**Computed effects of side-chain swaps in a nanobody against an FlgD Ig-like domain**

The target is an FlgD Ig-like domain-containing protein from the FCB group of bacteria; the sequence shown may be one domain of it. The family takes its name from FlgD, a protein that helps assemble the bacterial flagellar hook. The binder is a nanobody, a single antibody domain that usually meets its target through three loops, CDR1, CDR2 and CDR3, carried on a framework. Nothing here was measured: structures and binding effects alike are computed predictions. Residues are numbered sequentially along each chain as shown.

Target sequence: MQLKQNYPNPFNPATTIPFALSADLFANGHRPVVSLKIYNVLAQLVATPILQGSGEQVDNLQLSCSSATECSFSAYWDGNVRSTGQQAASGVYIYQLVVDGRRFTKKMIIMK

Starting design: EVQLVESGGGLVQAGGSLRLSCVASGITFDPLFQAWYRQPPGNERDWVATIVEDLTYYADSVKGRFTVSRDNAKNTLYLQMNSLEPEDTATYYCWDLQRQIWGQGTLVTVSS

Modelled complex:
Amino acid sequence: MQLKQNYPNPFNPATTIPFALSADLFANGHRPVVSLKIYNVLAQLVATPILQGSGEQVDNLQLSCSSATECSFSAYWDGNVRSTGQQAASGVYIYQLVVDGRRFTKKMIIMK
Amino acid sequence: EVQLVESGGGLVQAGGSLRLSCVASGITFDPLFQAWYRQPPGNERDWVATIVEDLTYYADSVKGRFTVSRDNAKNTLYLQMNSLEPEDTATYYCWDLQRQIWGQGTLVTVSS
């Protein structure tokens, strides 16, 4: 499984965050629970992006896949801070994918 | 089991210096994101400083006086605190975003 680099990066105002889960995470009817959270450099939660296709926030979201090898997903962040509704400022941000308790982290850059 | 252990706190005169350490046990630090927070007596935790890879960020109240650094070979995060003021009195905690764990804290008391 893999958390991938967001694109565009740098971005303004929106970005896509791709990730892939191996098919073995779905074995025996298991549906992995996934969260994707965005933090600023103060370690404050800034946003929870939405899953492309469903529009659901990627927050303890159970995923399904019927592929034999790998399932690809994309999350979308419009660049808005969840608590204020305002556009996030230029700077470095961190996104963290959690899949059944396993954590993967990457940085991204907003450049307005 | 992963633990973060802070040390180096104590009583110091205003204008003095301390260096805090945070050692990860049970694993090596992932080098992406660690931070220092502090909790003054009777108050909420406040952000102090963050290190993201090679980049450092500071709260305005400590900028120019405090320096965060990391020694990956020693699995240790540092906070060098210079020109200490009584308002710096707090329990200092380290935070690892990738594992979302806190240390147990080390008390710093700055006397007049």

In the starting model, the nanobody covers a mostly greasy patch of the target with a positively charged rim. CDR1 places binder Phe33 against target Val41, Ala43 and Ile94, and binder Leu32 against target Thr105 and Lys106. In CDR2, binder Thr50 and Tyr57 both touch target Val41, and the Thr50 side chain also hydrogen-bonds to the Val41 backbone. Binder Glu53 forms a salt bridge with target Lys107. Two framework residues, Tyr37 and Trp47, meet target Leu42. In CDR3, binder Leu97 rests on target Tyr39 and Ile94, while the backbones of Leu97 and Gln98 hydrogen-bond to target Gln96. Binder Gln100 hydrogen-bonds to target Tyr39 and Gln96 and lies against Arg103.

Each round below applies one or two swaps to the baseline, the best design so far.

Round 1. The swap is F33I, in CDR1. After F33I, the predicted affinity for the target is much lower, and the baseline stands. Phe33 sits against target Val41, Ala43 and Ile94; for Ile33 the model offers no placement that can be trusted. Isoleucine is also greasy, so the likely shortfall is the missing aromatic ring.

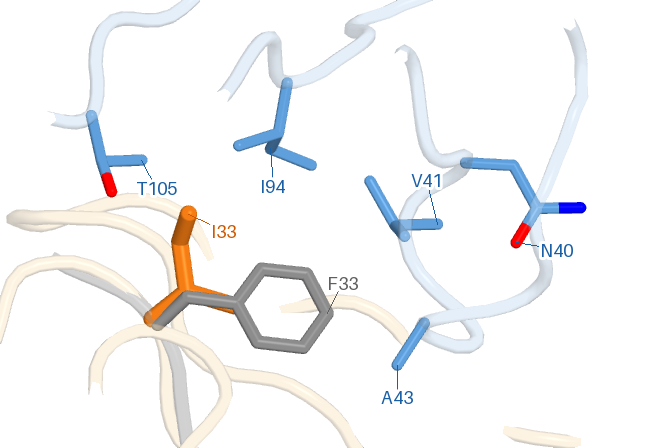
Close-up of F33I, with the old side chain in gray, the new one in orange, and target residues Asn40, Val41, Ala43, Ile94 and Thr105 in blue. In every panel, a dashed line is a polar contact in that particular model; the discussion ignores those that don't recur across predictions.

Round 2. The swap is Q98W, in CDR3. Under Q98W, predicted affinity for the target goes down, and the baseline is unchanged. The contact of Gln98 is a hydrogen bond from its own backbone to target Gln96, which does not depend directly on the side chain. The position of Trp98 is not resolved with confidence. Tryptophan's greater bulk may disturb the loop, but the contacts do not show this.

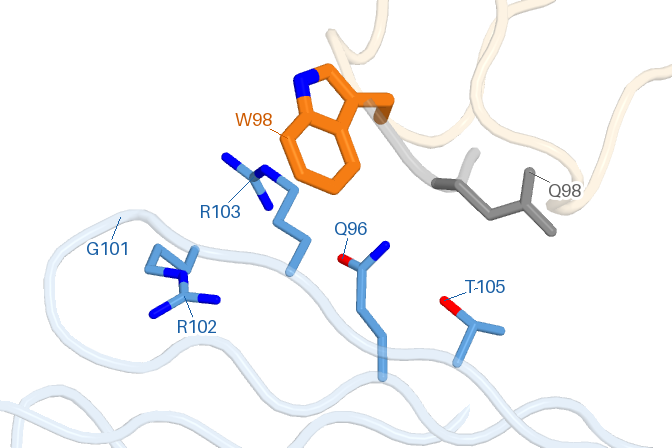
Close-up of Q98W, with target residues Gln96, Gly101, Arg102, Arg103 and Thr105.

Round 3. The swap is L97M, in CDR3. The predicted effect of L97M is that binding gets stronger, so Met97 joins the baseline. Leu97 touches target Tyr39 and Ile94. Met97 keeps Tyr39, exchanges Ile94 for Ala43, and retains the backbone hydrogen bond to target Gln96. Methionine's longer, unbranched side chain may suit this greasy surface slightly better, though the number of contacts hardly changes.

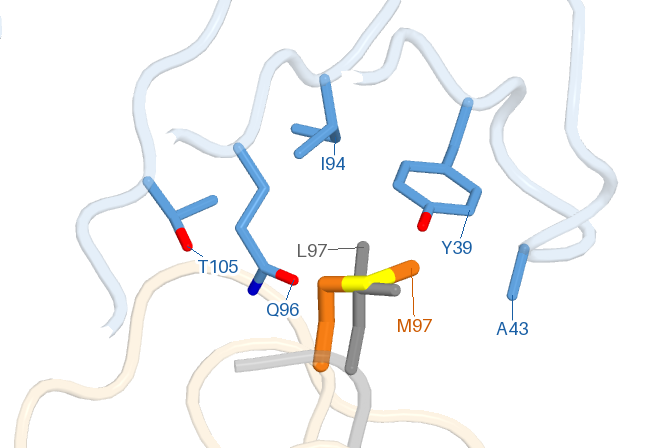
Close-up of L97M, with target residues Tyr39, Ala43, Ile94, Gln96 and Thr105.

Round 4. Two CDR3 swaps are made together, M97L and Q100R. Their predicted consequence for complex formation with the target is a large loss, and the baseline keeps Met97 and Gln100. M97L merely restores the starting residue, which round 3 places only plainly behind methionine, so Q100R probably adds to the damage. Gln100 hydrogen-bonds to target Tyr39 and Gln96 beside Arg103; an arginine there would bring two positive charges close together. Neither new side chain has a dependable modelled position.

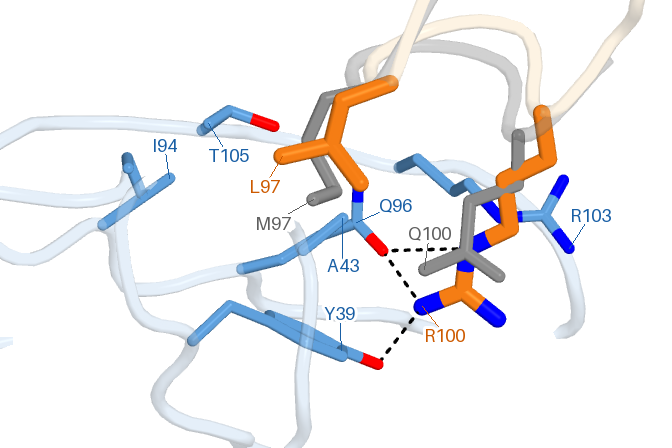
Close-up of Q100R and M97L, with target residues Tyr39, Ala43, Ile94, Gln96, Arg103 and Thr105.

Round 5. The swap is F33A, in CDR1. What the F33A variant does to predicted binding, relative to the baseline, is reduce it sharply; Phe33 stays. The phenyl ring covers target Val41, Ala43 and Ile94, and alanine is too small to replace that greasy surface. The model does not settle on a reliable arrangement for Ala33.

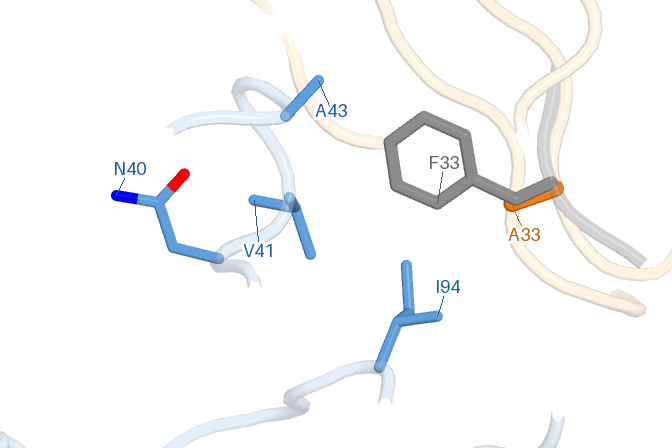
Close-up of F33A, with target residues Asn40, Val41, Ala43 and Ile94.

Round 6. Two CDR2 swaps are made together, V52F and Y57Q. After V52F with Y57Q, the predicted affinity for the target is much lower, and neither is kept. In the baseline, Val52 touches target Lys107 and Tyr57 lies on target Val41. Neither replacement can be placed with confidence. Glutamine gives up an aromatic surface next to a greasy valine, a plausible cost, but the pair cannot be separated here.

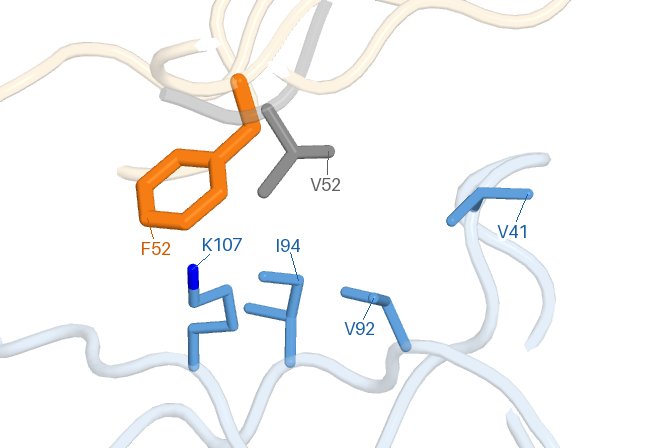
Close-up of V52F, the variant laid onto the earlier design's pose, with target residues Val41, Val92, Ile94 and Lys107.

Round 7. The swaps are L32D in CDR1 and E53V in CDR2. Under L32D with E53V, predicted affinity for the target holds steady, and the baseline is left as it was. The binder shifts on the target. Glu53 loses its salt bridge with target Lys107, and Val53 only grazes Thr105. Leu32 had touched target Ile94, Thr105 and Lys106; Asp32 instead forms a salt bridge with Arg103 and a hydrogen bond to Gln96. Binder Asp30 also pairs with Arg103. Meanwhile, Phe33 moves from target Val41 to Tyr39, Trp47 gains Val41, and the backbone hydrogen bonds of Met97 and Gln98 to Gln96 disappear. The new charge pairs may roughly repay these losses.

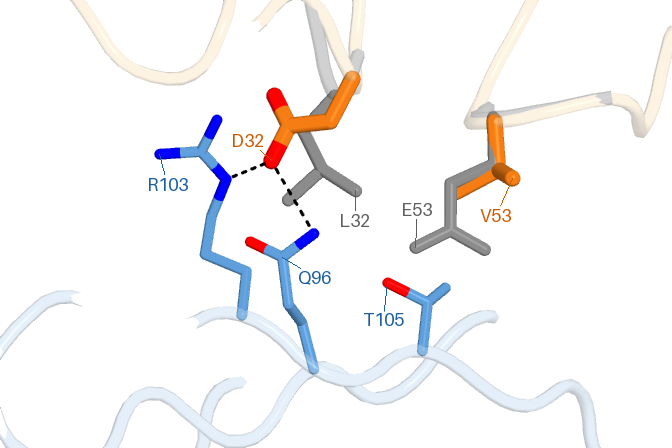
Close-up of L32D and E53V, the old binder laid onto the new pose, with target residues Gln96, Arg103 and Thr105.

Round 8. Two CDR2 swaps are made together, T50D and Y57P. The predicted effect of T50D with Y57P is that binding gets much weaker, and the baseline stands. Thr50 hydrogen-bonds through its side chain to the backbone of target Val41 and also touches that residue, while Tyr57 covers it from nearby. The model gives no firm position for either replacement. A charged residue and the loss of an aromatic ring both look unfavorable beside valine, but their shares are unknown.

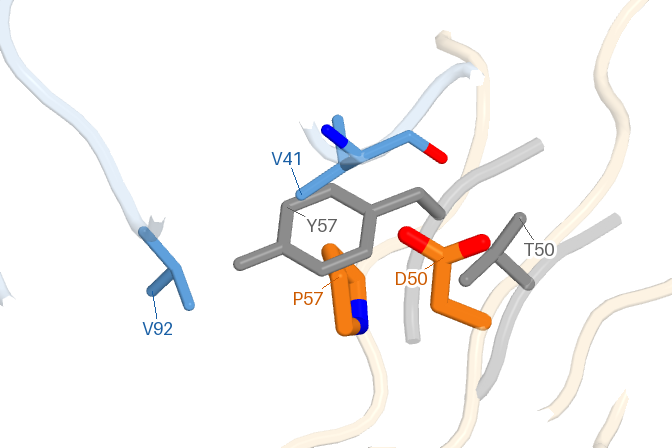
Close-up of T50D and Y57P, with target residues Val41 and Val92.

Round 9. The swap is Q100W, in CDR3. Its predicted consequence for complex formation with the target is a gain, and Trp100 enters the baseline. Gln100 hydrogen-bonds to target Tyr39 and Gln96; Trp100 gives up those bonds and lies against Tyr39, Gln96 and Arg103. Binder Met97 now also reaches target Ile94, while the Gln98 backbone loses its hydrogen bond to Gln96. The broad aromatic surface of tryptophan probably outweighs the lost polar contacts.

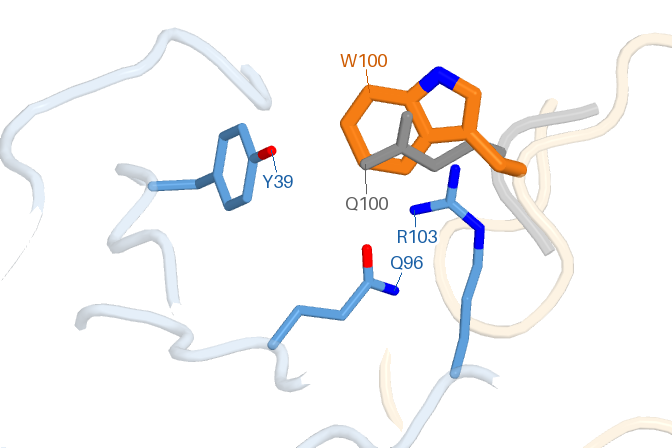
Close-up of Q100W, with target residues Tyr39, Gln96 and Arg103.

Round 10. The swap is F33D, in CDR1. What the F33D variant does to predicted binding, relative to the baseline, is reduce it sharply, and Phe33 remains. The site is lined by target Val41, Ala43 and Ile94, all greasy. A negative charge there would most likely pay for lost water without a suitable partner. No credible placement of Asp33 emerges.

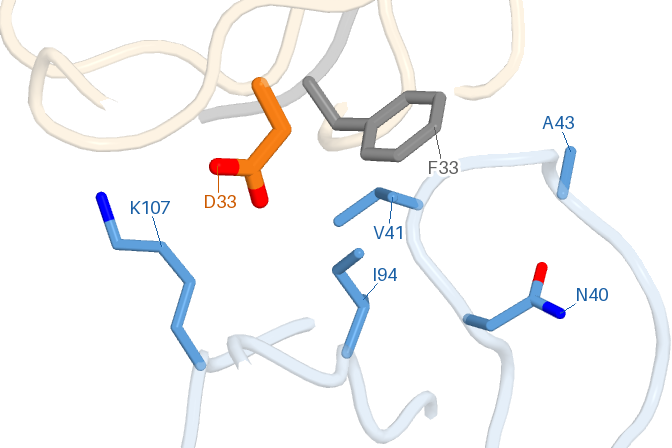
Close-up of F33D, with target residues Asn40, Val41, Ala43, Ile94 and Lys107.

Round 11. The swap is W100R, in CDR3. After W100R, the predicted affinity for the target is much lower, and Trp100 is retained. The tryptophan lies against target Tyr39, Gln96 and Arg103. Arginine removes the aromatic ring and adds a positive charge near one the target already carries, so repulsion is a reasonable inference. Where Arg100 would sit remains uncertain in the model.

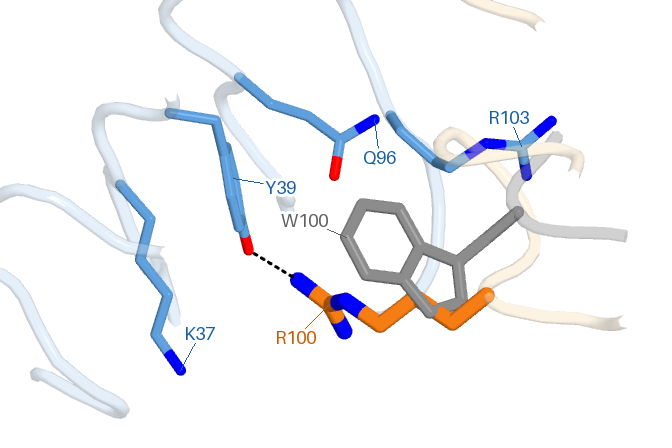
Close-up of W100R, with target residues Lys37, Tyr39, Gln96 and Arg103.

Round 12. The swap is R99N, in CDR3. Under R99N, predicted affinity for the target holds steady, and Arg99 stays in the baseline. Both the old arginine and the new asparagine only brush target Arg103. Such a light contact probably leaves little to gain or lose, even though the swap removes a positive charge near another.

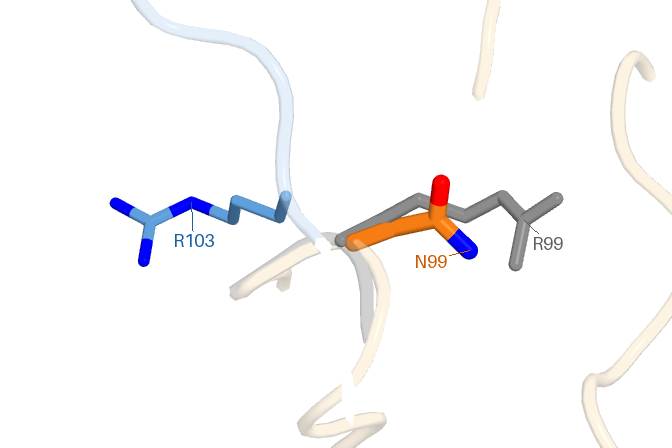
Close-up of R99N, with target residue Arg103.

Round 13. The swaps are P31R in CDR1 and R99N in CDR3. The predicted effect of P31R with R99N is that binding gets neither stronger nor weaker, and the baseline is not updated. Neither Pro31 nor Arg31 holds a lasting contact with the target, and position 99 again only skims target Arg103. The result fits two positions at the margin of the interface.

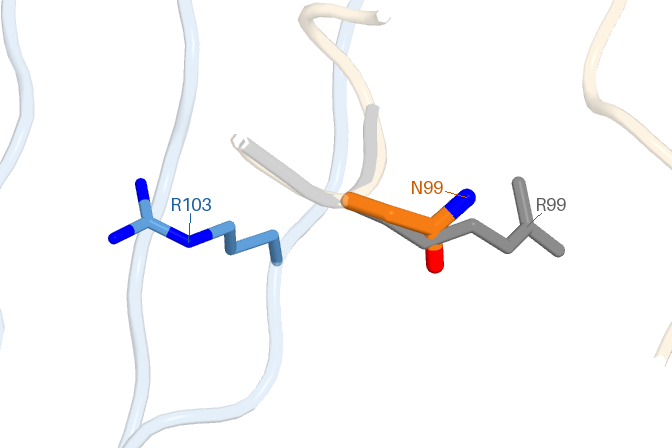
Close-up of R99N, with target residue Arg103.

Round 14. The swaps are F33Y in CDR1 and L55V in CDR2. Their predicted consequence for complex formation with the target is a large loss, and neither is adopted. Tyr33 keeps its contact with target Val41 and Ile94 and gains a hydrogen bond to the Val41 backbone, but loses Ala43. Binder Thr50 no longer rests on Val41. Leu55 had only lightly touched target Val92 and Lys107, and Val55 has no stable contact. The added polar group may fit this greasy site poorly, but the contacts do not account for so large a drop, nor do they divide it between the swaps.

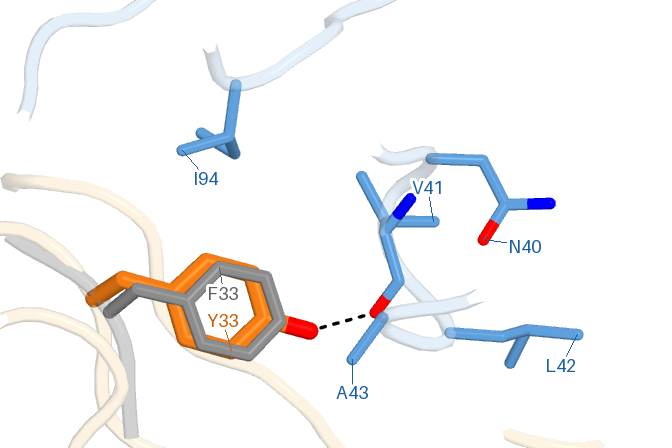
Close-up of F33Y, with target residues Asn40, Val41, Leu42, Ala43 and Ile94.

Round 15. The swap is Y57L, in CDR2. What the Y57L variant does to predicted binding, relative to the baseline, is reduce it sharply; Tyr57 is kept. Tyr57 lies on target Val41, and the modelled position of Leu57 is not dependable. Leucine is greasy too, so greasiness alone does not seem to be enough; the larger aromatic ring appears to matter.

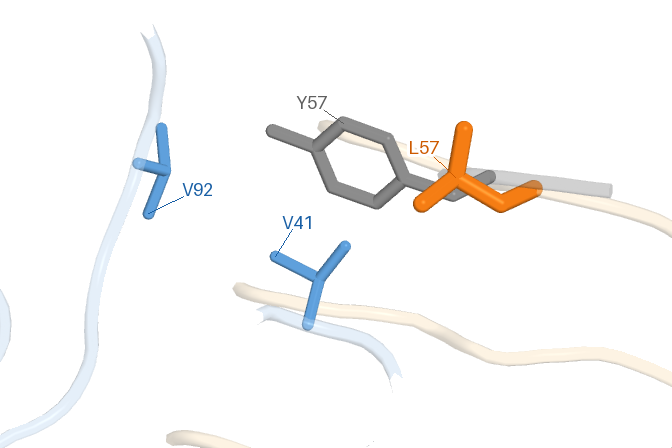
Close-up of Y57L, with target residues Val41 and Val92.

Round 16. Two CDR3 swaps are made together, W95F and R99N. After W95F with R99N, the predicted affinity for the target is higher, and both enter the baseline. Trp95 rests on target Ala43, whereas Phe95 only grazes it. Asn99 still just brushes Arg103, and binder Trp100 loses its contact with Gln96. R99N alone makes no difference in round 12, so W95F is the likelier source of the gain, unless the two act together. The contacts do not explain it, since they shrink; a smaller aromatic residue may simply fit the loop better.

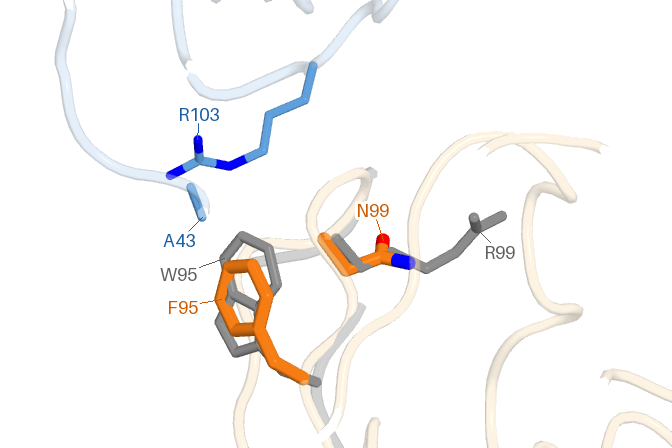
Close-up of W95F and R99N, with target residues Ala43 and Arg103.

Round 17. The swap is W100A, in CDR3. Under W100A, predicted affinity for the target goes down sharply, and Trp100 stays. Trp100 touches target Tyr39 and Arg103; Ala100 reaches only Arg103. Binder Leu32 gains target Ile94 while Val52 loses it. The missing aromatic surface against Tyr39 is the probable cost.

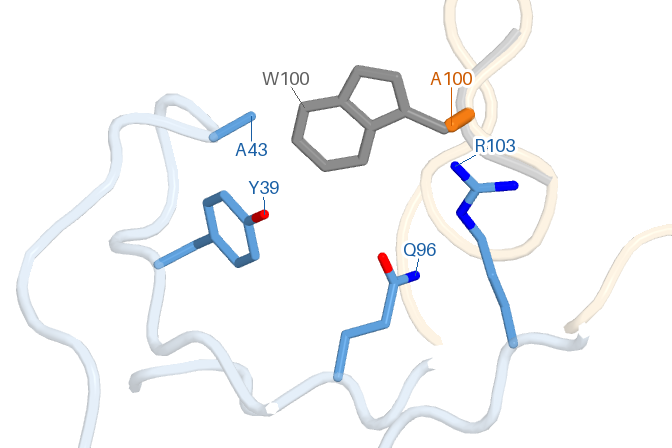
Close-up of W100A, with target residues Tyr39, Ala43, Gln96 and Arg103.

Round 18. The swaps are L32D in CDR1 and F95Y in CDR3. The predicted effect of L32D with F95Y is that binding gets much weaker, and the baseline stands. Leu32 touches target Thr105 and Lys106, and Phe95 grazes Ala43. Neither new side chain is positioned reliably. Aspartate could in principle suit the nearby positive charges, as in the shifted pose of round 7, so the contacts leave this loss unexplained and unassigned.

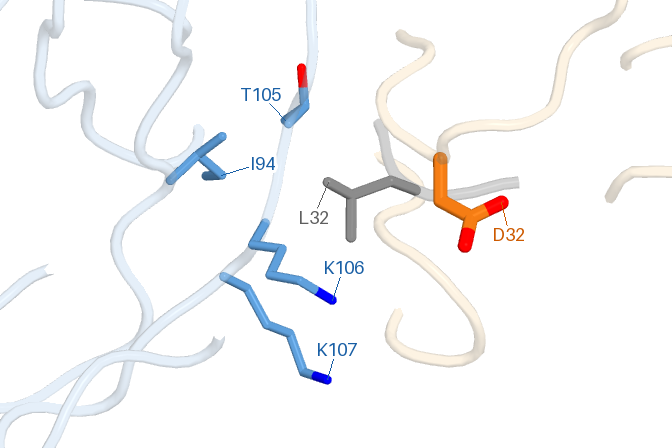
Close-up of L32D, with target residues Ile94, Thr105, Lys106 and Lys107.

Round 19. The swap is E53K, in CDR2. Its predicted consequence for complex formation with the target is a large loss, and Glu53 remains. Glu53 forms a salt bridge with target Lys107; Lys53 barely reaches the same residue. Replacing an attractive charge pair with two positive charges is the probable reason.

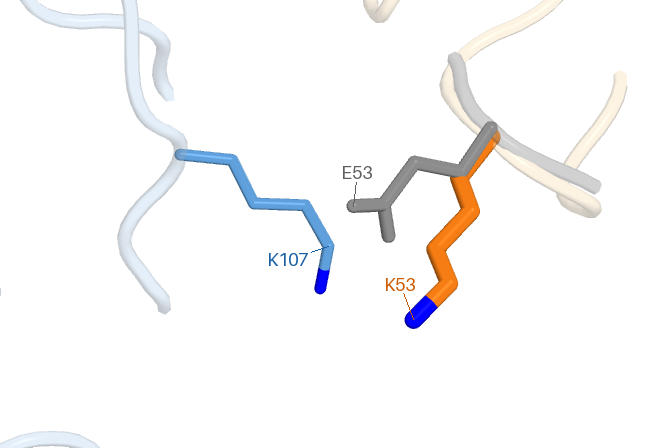
Close-up of E53K, with target residue Lys107.

The best design overall is the baseline set in round 16. It differs from the start by L97M, Q100W, W95F and R99N, and its predicted binding is far stronger.

Final design: EVQLVESGGGLVQAGGSLRLSCVASGITFDPLFQAWYRQPPGNERDWVATIVEDLTYYADSVKGRFTVSRDNAKNTLYLQMNSLEPEDTATYYCFDMQNWIWGQGTLVTVSS

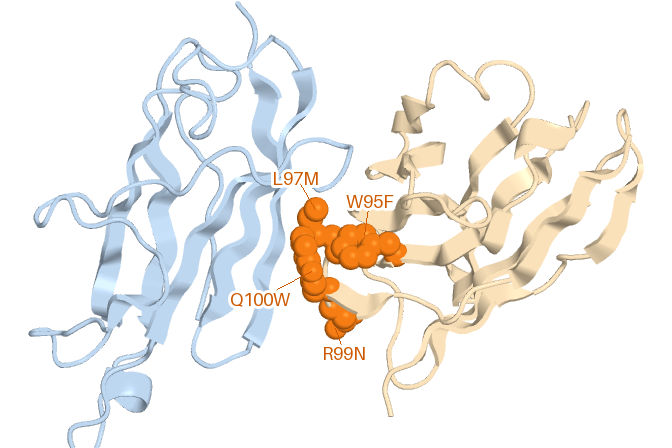
The whole final complex, with the target in pale blue, the binder in pale orange, and the side chains that differ from the start as orange spheres.

What this target wants from a binder, as far as the predictions go, is aromatic and greasy surface at the center and negative charge at the rim. Binder position 33 faces target Val41, Ala43 and Ile94, and the predictions favor phenylalanine: isoleucine, alanine and aspartate each cost heavily alone, and tyrosine does so alongside L55V. Position 57, over target Val41, favors tyrosine. Leucine alone is much worse, and glutamine and proline fare badly in pairs.

Position 100 favors tryptophan against target Tyr39 and Arg103. Glutamine is workable but weaker, while alanine and arginine are poor replacements for tryptophan. Position 97 favors methionine over leucine, and position 95 probably favors phenylalanine over tryptophan, though that swap was tested only in company. At position 98, glutamine is preferred to tryptophan; in the final model its side chain hydrogen-bonds to the backbone of target Arg103, and it also hydrogen-bonds to Thr105.

Position 53 favors glutamate, which pairs with target Lys107, and lysine there is best avoided. Valine is tolerated only alongside L32D, in a shifted pose. Aspartate at position 32 remains an open question, since its two pairings end differently. The losses at positions 50 and 52 likewise came with changes at Tyr57, so keeping threonine and valine is the cautious choice rather than a proven need. Positions 31 and 99 appear to matter little. Overall, the predictions advise against placing positive charge beside target Arg103 or Lys107, and against trimming or charging the side chain that covers the greasy center.